Side-chain substitutions in a minibinder against a bacterial thiol peroxidase

The target, a bacterial thiol peroxidase, has the sequence: MKVNFKGSPVAISEAIKLGDSIKDTKVVGKDLSVINLNEDAIIVSVPSIDTGVCAKEAREFNVKANKLGMKVYVVSMDLPFAFARFCTAEGLENIIPVSDFRYGEFVKNYGCRIQEGALEGLTTRAVFVQKGGKIVYSEVCAEITELPNFDALEKALA

The starting design, a 64-residue minibinder, has the sequence: QEEEDEDEELERLYEAYARLYEQAMRLFRRLMDDDDDELMEELAELLKEAAKVRRRFQEAMRRQ

In silico complex, binder last:
């Protein structure tokens, strides 16, 4: 499938779809801990946590996670040591940054791998919600540099 | 000795990946604010190199 980066089309691997069953997916947290993405949660895919777009996105998800009592995992190819800096600098207590760099299981099971262009090998911007072992919300952002549709997410979680 | 050599290889690959990736992310952050074709090309080169090192790191991890 295709999305845009700054208006130019780029290919991505096919994302996990609404209604699909999730699979055990190992990712790495800030203490090099291995975390399995197998619980009820909001899953946010981003190209990198160290951008202004991600900071805005993370603030929105931090508020929503708090209101809904749901964990939010932010997945990227960033290295885990950057995560402590991110959480502290942004004051985001409900956001859990995780990395796919070690196992590659997130891109295998959820897709979202950018396959060409300047960002090849990173993960595209997307939002999933998983409940009861299934995807109940799925958005792949049409433009990598734009925020996801928070209104649609709120309606889906209502 | 072979285990130590493999641990040294993993450390070298991780450090090489980290250096390339951090350089790439500095360019990516600038690119989010600016349109610059030369910056796009430089980022692409860094990420391709980082991906090669990451693949070698992942392969070395599987041998543990």

The site on the target consists mostly of loops, where nonpolar residues such as M77, L79, F101, A118, L119 and L122 lie among charged ones, including K6, D50, D78, R102 and E120. The binder lays two helices across this surface. All structures and binding outcomes described here come from computation, and none is a laboratory measurement. Each candidate is made from, and compared with, the running best, initially the starting design.

Following L43M/F57L, the complex is predicted to be about equally stable. Both substitutions lie in the second helix. Methionine keeps the contact with target A118 and also reaches L119, while leucine rests against target F101 as phenylalanine did. These nonpolar exchanges preserve the packing without evident gain and are not retained.

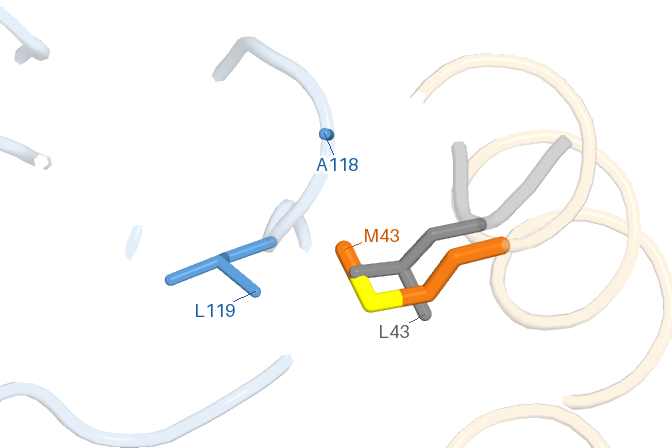
L43M beside target A118 and L119, with the old side chain in gray, the new one in orange and target residues in blue. Each close-up shows one of several predicted models, with close polar atoms joined by dashes; the text goes by what most predictions agree on, which may be fewer bonds.

The F57Y candidate is predicted to bind more tightly than the running best. Phenylalanine contacted only target F101, whereas tyrosine also lies against R102 and hydrogen-bonds to it. The added hydroxyl probably explains the gain, letting one ring serve both a nonpolar and a polar neighbour. This candidate becomes the running best.

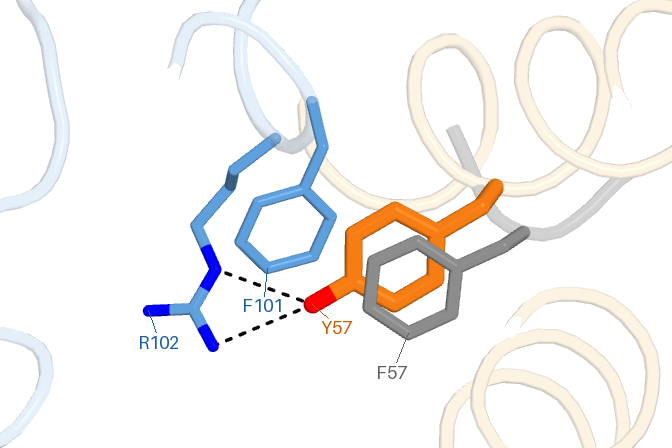
F57Y beside target F101 and R102.

For Y21G/Y57K, the computed verdict is a severely impaired binder, and the pair is discarded. No reliable bound arrangement emerges, so only the former contacts can be interpreted. Binder Y21, in the first helix, touched target M77, D78 and L122 and hydrogen-bonded to the side chain and backbone of D78. Glycine can supply none of this, and lysine would bring positive charge near target R102.

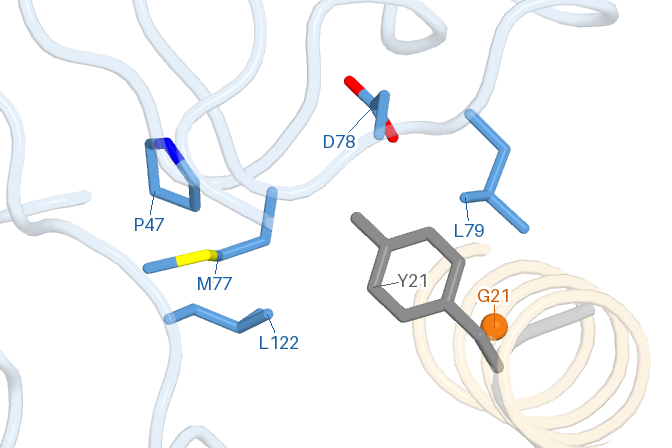
Y21G, overlaid on the earlier design's pose, with target P47, M77, D78, L79 and L122.

In the F28W candidate, the binder's modelled hold on the target is essentially unchanged. The larger ring in the first helix still meets target P47, S48, T51 and L119, but trades F5 for L122. Binder M25, R29 and M32 each lose some packing, which may offset any benefit of added bulk. Phenylalanine stays.

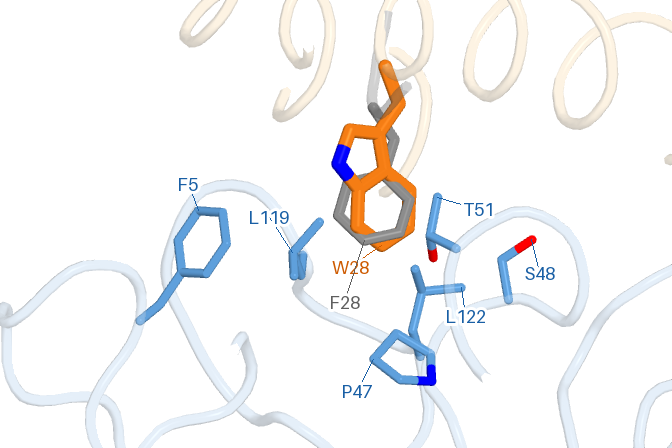
F28W among target F5, P47, S48, T51, L119 and L122.

Given Y57R, binding is expected to diminish. The tyrosine's packing against target F101 and R102 disappears with its hydrogen bond, and arginine instead sits close to the equally positive R102. Lost packing and charge repulsion are both plausible causes, and the running best keeps its tyrosine.

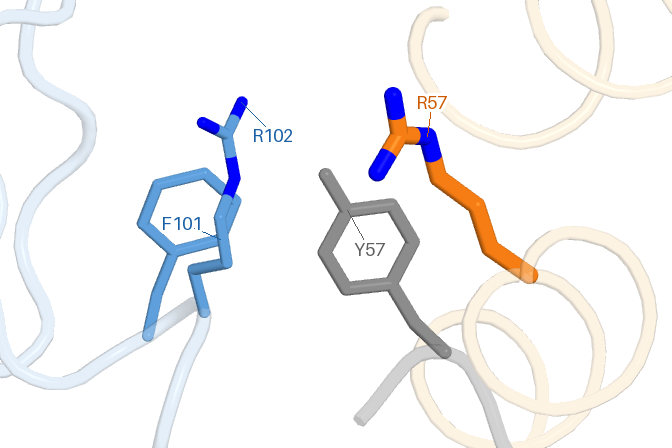
Y57R beside target F101 and R102.

Following Y17L/L47W, the modelled complex is far less stable. Binder Y17, in the first helix, hydrogen-bonded to the backbone of target M77 and contacted L79 and F101; leucine keeps only L79. In the second helix, tryptophan retains target L119 and L122 and adds a hydrogen bond to the A118 backbone, yet binder Y21 and M25 lose touch with target L122. Either the missing tyrosine or crowding could be responsible, and neither substitution is kept.

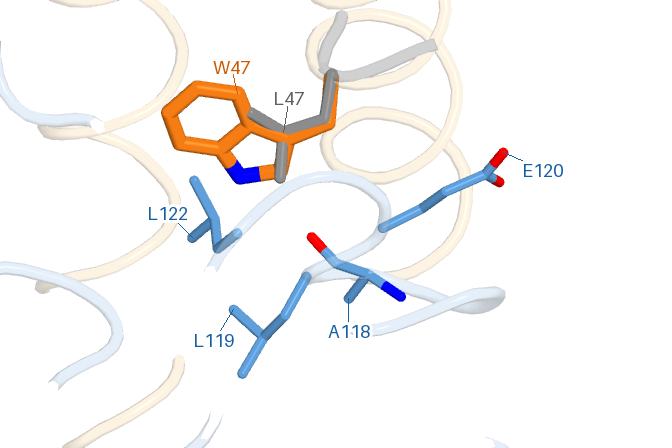
L47W with target A118, L119, E120 and L122.

The Y17V/A18F candidate is predicted to bind less tightly than the running best. Valine likewise retains only target L79. Next to it, phenylalanine covers target L79 and F81, where alanine merely grazed L79, but binder Y21 loses its packing and hydrogen bonds with target D78. The new nonpolar contact apparently cannot repay these losses, and the pair is dropped.

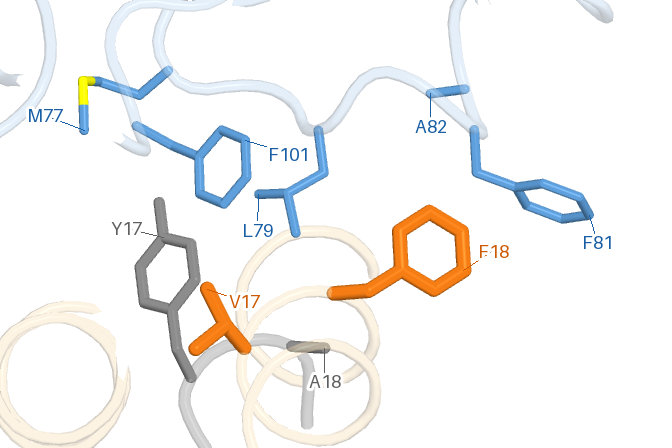
Y17V/A18F with target M77, L79, F81, A82 and F101.

For Y17I/R62V, the prediction is a greatly impaired binder, which is set aside. Isoleucine contacts target L79 but not M77 or F101, and binder Y21 again lets go of target D78. Valine, near the end of the second helix, gives up only a marginal contact with target Y103. Suspicion therefore falls on the loss of binder Y17, although that change is not tested alone.

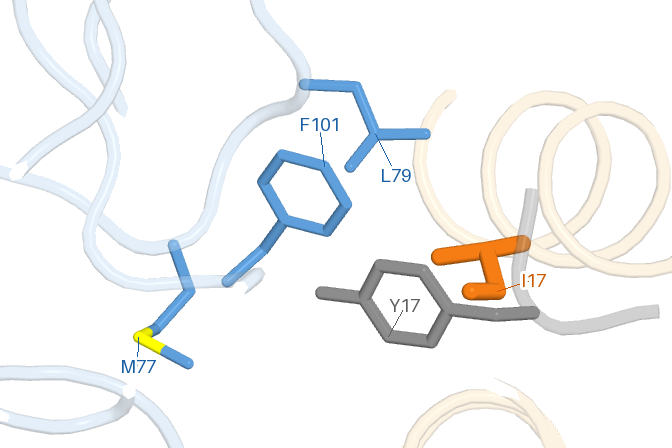
Y17I with target M77, L79 and F101.

In the F28P/R54F candidate, the predicted hold is far weaker, and the running best stands. The binder cannot be placed on the target with confidence. Proline removes the ring that sat among target F5, P47, S48, T51 and L119 and probably distorts the first helix. In the second, phenylalanine cannot reproduce the arginine's hydrogen bond to the backbone of target G121.

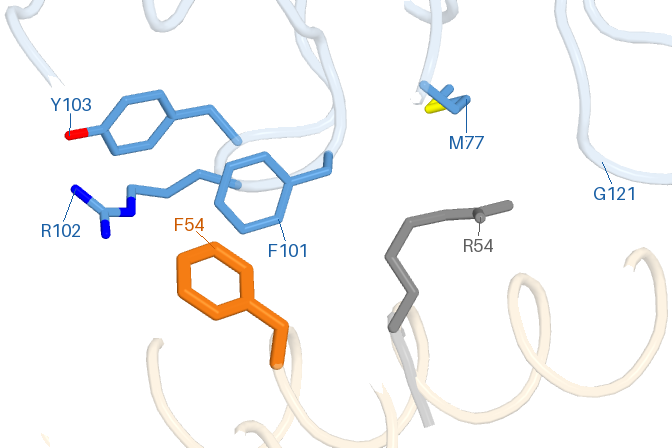
R54F, overlaid on the earlier design's pose, with target M77, F101, R102, Y103 and G121.

Given A44H/M61H, binding is expected to improve. In the second helix, alanine scarcely reached target G117 and A118; binder H44 packs against both and hydrogen-bonds to target E120 and the G117 backbone. Binder H61 keeps the methionine's contact with target R102 and adds Y103. Polar rings seem suited to these partly polar loops, though their separate contributions are unknown. Both enter the running best.

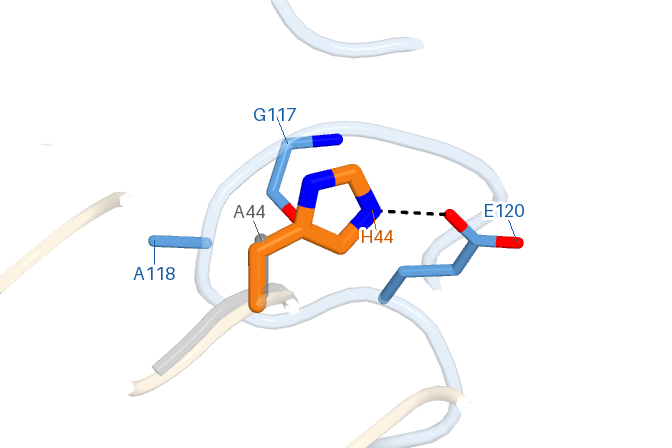
A44H with target G117, A118 and E120.

Following D34A/L43F, the complex is predicted to be less stable, so neither is adopted. In the binder's connecting loop, position 34 loses its backbone hydrogen bond to target K6. Phenylalanine extends the leucine's contact from target A118 to L119, but neighbouring binder H44 loses its bond to target E120. The extra packing may be worth less than the polar contacts surrendered.

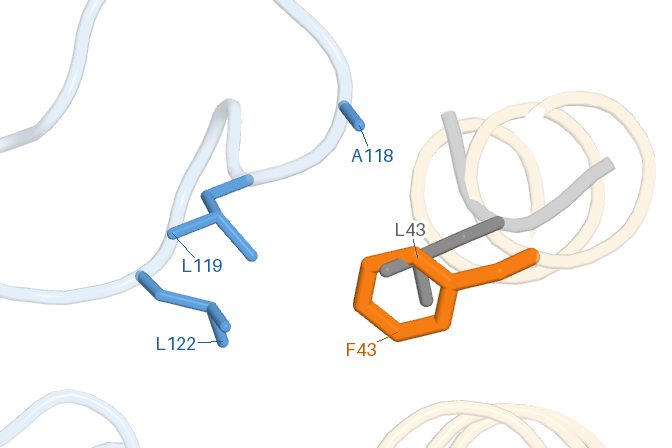
L43F with target A118, L119 and L122.

The E6I/L31Y candidate is computed to bind about as tightly as the running best, which it does not replace. Binder position 6 makes no lasting target contact with either side chain. Late in the first helix, tyrosine packs against target F5 and K6 in place of the leucine's backbone hydrogen bond to K6, while binder F28 loses target F5. Gains and losses appear to balance.

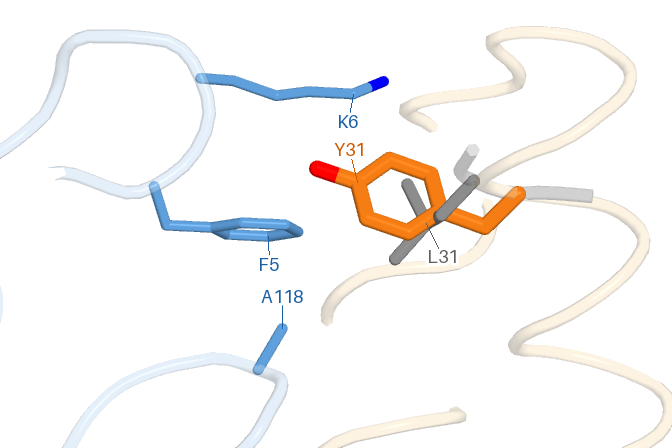
L31Y with target F5, K6 and A118.

For V53I, the computed verdict is a roughly equivalent binder. Neither side chain at this second-helix position steadily engages the target, so an additional methylene group presumably has little to act on. Valine is retained.

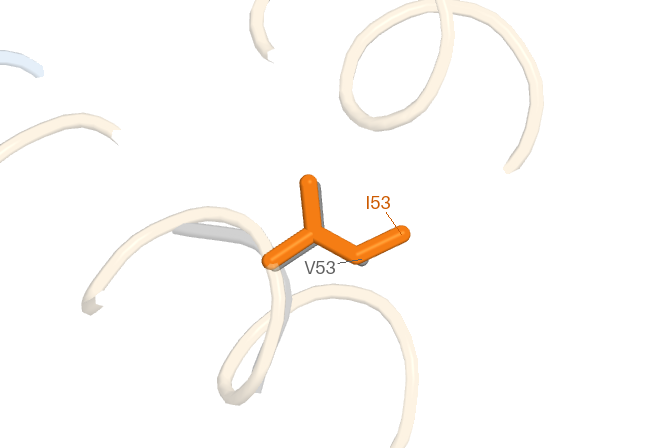
V53I in the binder, with no target residue near enough to draw.

In the E15G candidate, the modelled hold is about the same. This first-helix position has no persistent target contact before or after. Glycine generally destabilizes helices, but no such cost is apparent in this comparison, and glutamate stays.

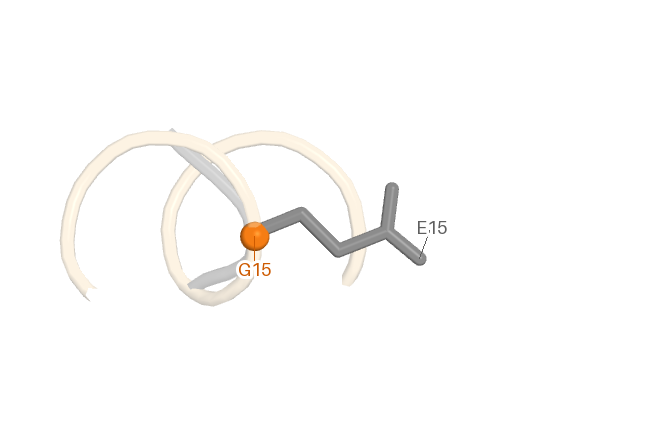
E15G in the binder, with no target residue within drawing range.

Given E22H/L43P, binding is expected to fall sharply, and the pair is rejected. In the first helix, histidine contacts target L79 where glutamate contacted F81. Proline loses the leucine's packing against target A118, and binder M40 loses that contact too. Since proline lacks the backbone hydrogen needed for helical bonding, distortion of the second helix is a likely contributor.

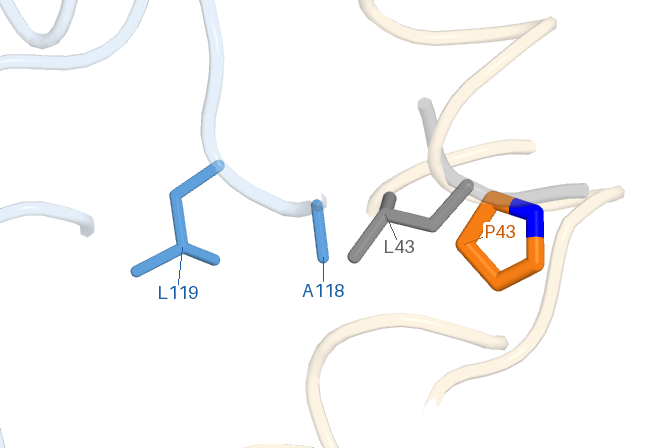
L43P with target A118 and L119.

Following M25Q/R54H, the computed complex is much less stable, and neither substitution carries forward. Glutamine, in the first helix, exchanges packing against target L122 for hydrogen bonds to S48 and D78. Histidine stays against target F101 and bonds to its backbone, but loses the arginine's reach to M77 and G121. Binder Y17 also loses its bond to target M77. New hydrogen bonds thus need not compensate for the contacts they displace.

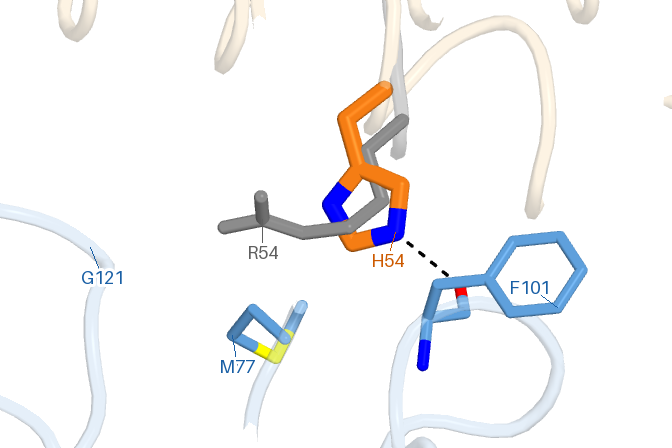
R54H with target M77, F101 and G121.

The Y14W candidate is predicted to bind less tightly than the running best. Tryptophan, in the first helix, keeps the tyrosine's contacts with target L79 and F101 and adds F81. The contacts do not explain the decline, and tyrosine remains.

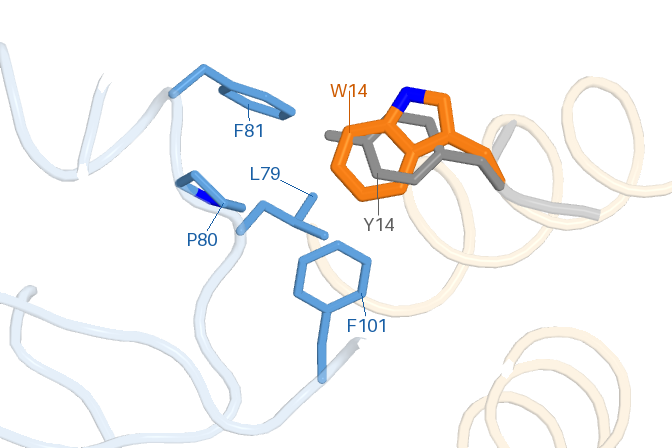
Y14W with target L79, P80, F81 and F101.

For H44F/Q58A, the predicted verdict is an impaired binder, leaving the running best in place. Phenylalanine touches target A118 but cannot make the histidine's hydrogen bonds to G117 and E120. Further along the second helix, alanine loses the glutamine's bond to the backbone of target F101 and only brushes R102. Both remove polar groups that the target loops appear to use.

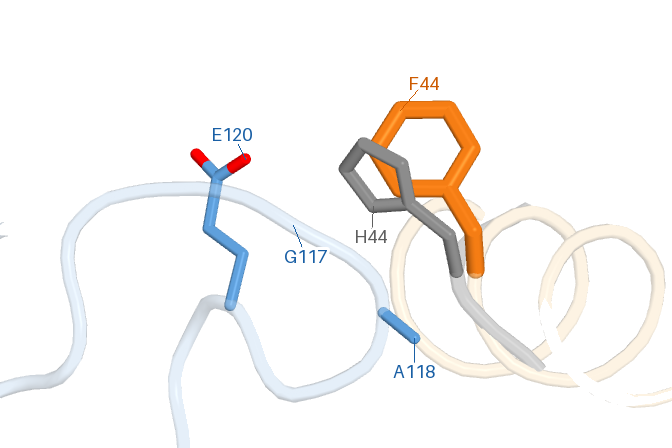
H44F with target G117, A118 and E120.

In the M40K/A51N candidate, the binder's predicted hold is stronger. Lysine keeps the methionine's contact with target A118, presumably through its aliphatic stem. Asparagine hydrogen-bonds to the backbone of target E120 from a second-helix position where alanine made no stable contact. That bond is a plausible but unisolated source of the gain, which comes despite binder D34 and D35 losing their polar links to target K6. The pair joins the running best.

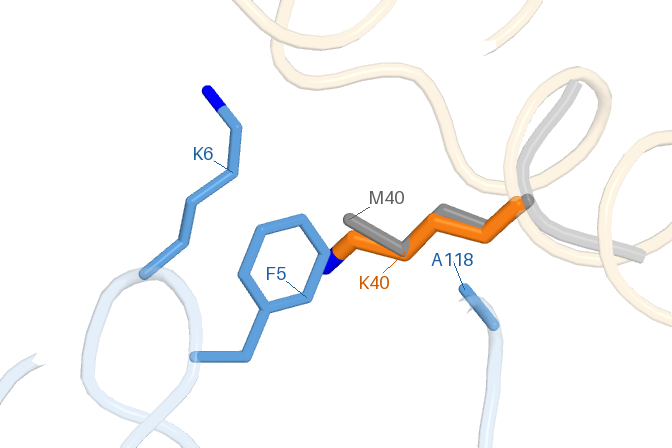
M40K with target F5, K6 and A118.

The best design overall carries M40K/A44H/N51 in place of A51, together with F57Y/M61H. It has a confidently modelled interface and is predicted to bind far better than the start. Its sequence is: QEEEDEDEELERLYEAYARLYEQAMRLFRRLMDDDDDELKEELHELLKEANKVRRRYQEAHRRQ

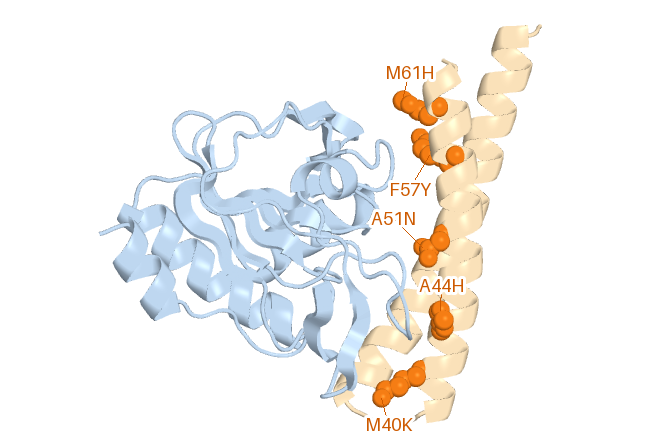
The whole final complex, with the target in pale blue, the binder in pale orange and side chains that differ from the start as orange spheres.

Against this target, the predictions favor nonpolar packing combined with hydrogen bonds to the loops, often to their backbone. On the binder's first helix, this means Y14 against target L79 and F101, tyrosines at 17 and 21 bonding to target M77 and D78, and an aromatic ring at 28 against target P47 and L119. Binder M25 and L47 supply nonpolar contact with target L122. On the second helix, the clearest preference is tyrosine at 57, which spans target F101 and R102. The favored combination also has binder H44, N51 and R54 bonding to the target loop from G117 to G121, and binder Q58 and H61 engaging target F101 to Y103, though the evidence for these comes from paired substitutions.

The predictions disfavor positive charge at binder position 57, tryptophan at 14, and candidates that put proline within the contacting helices or replace the hydrogen-bonding tyrosines with smaller side chains. Added bulk alone brings no predicted gain in binding, and neither do the single substitutions tried away from the interface.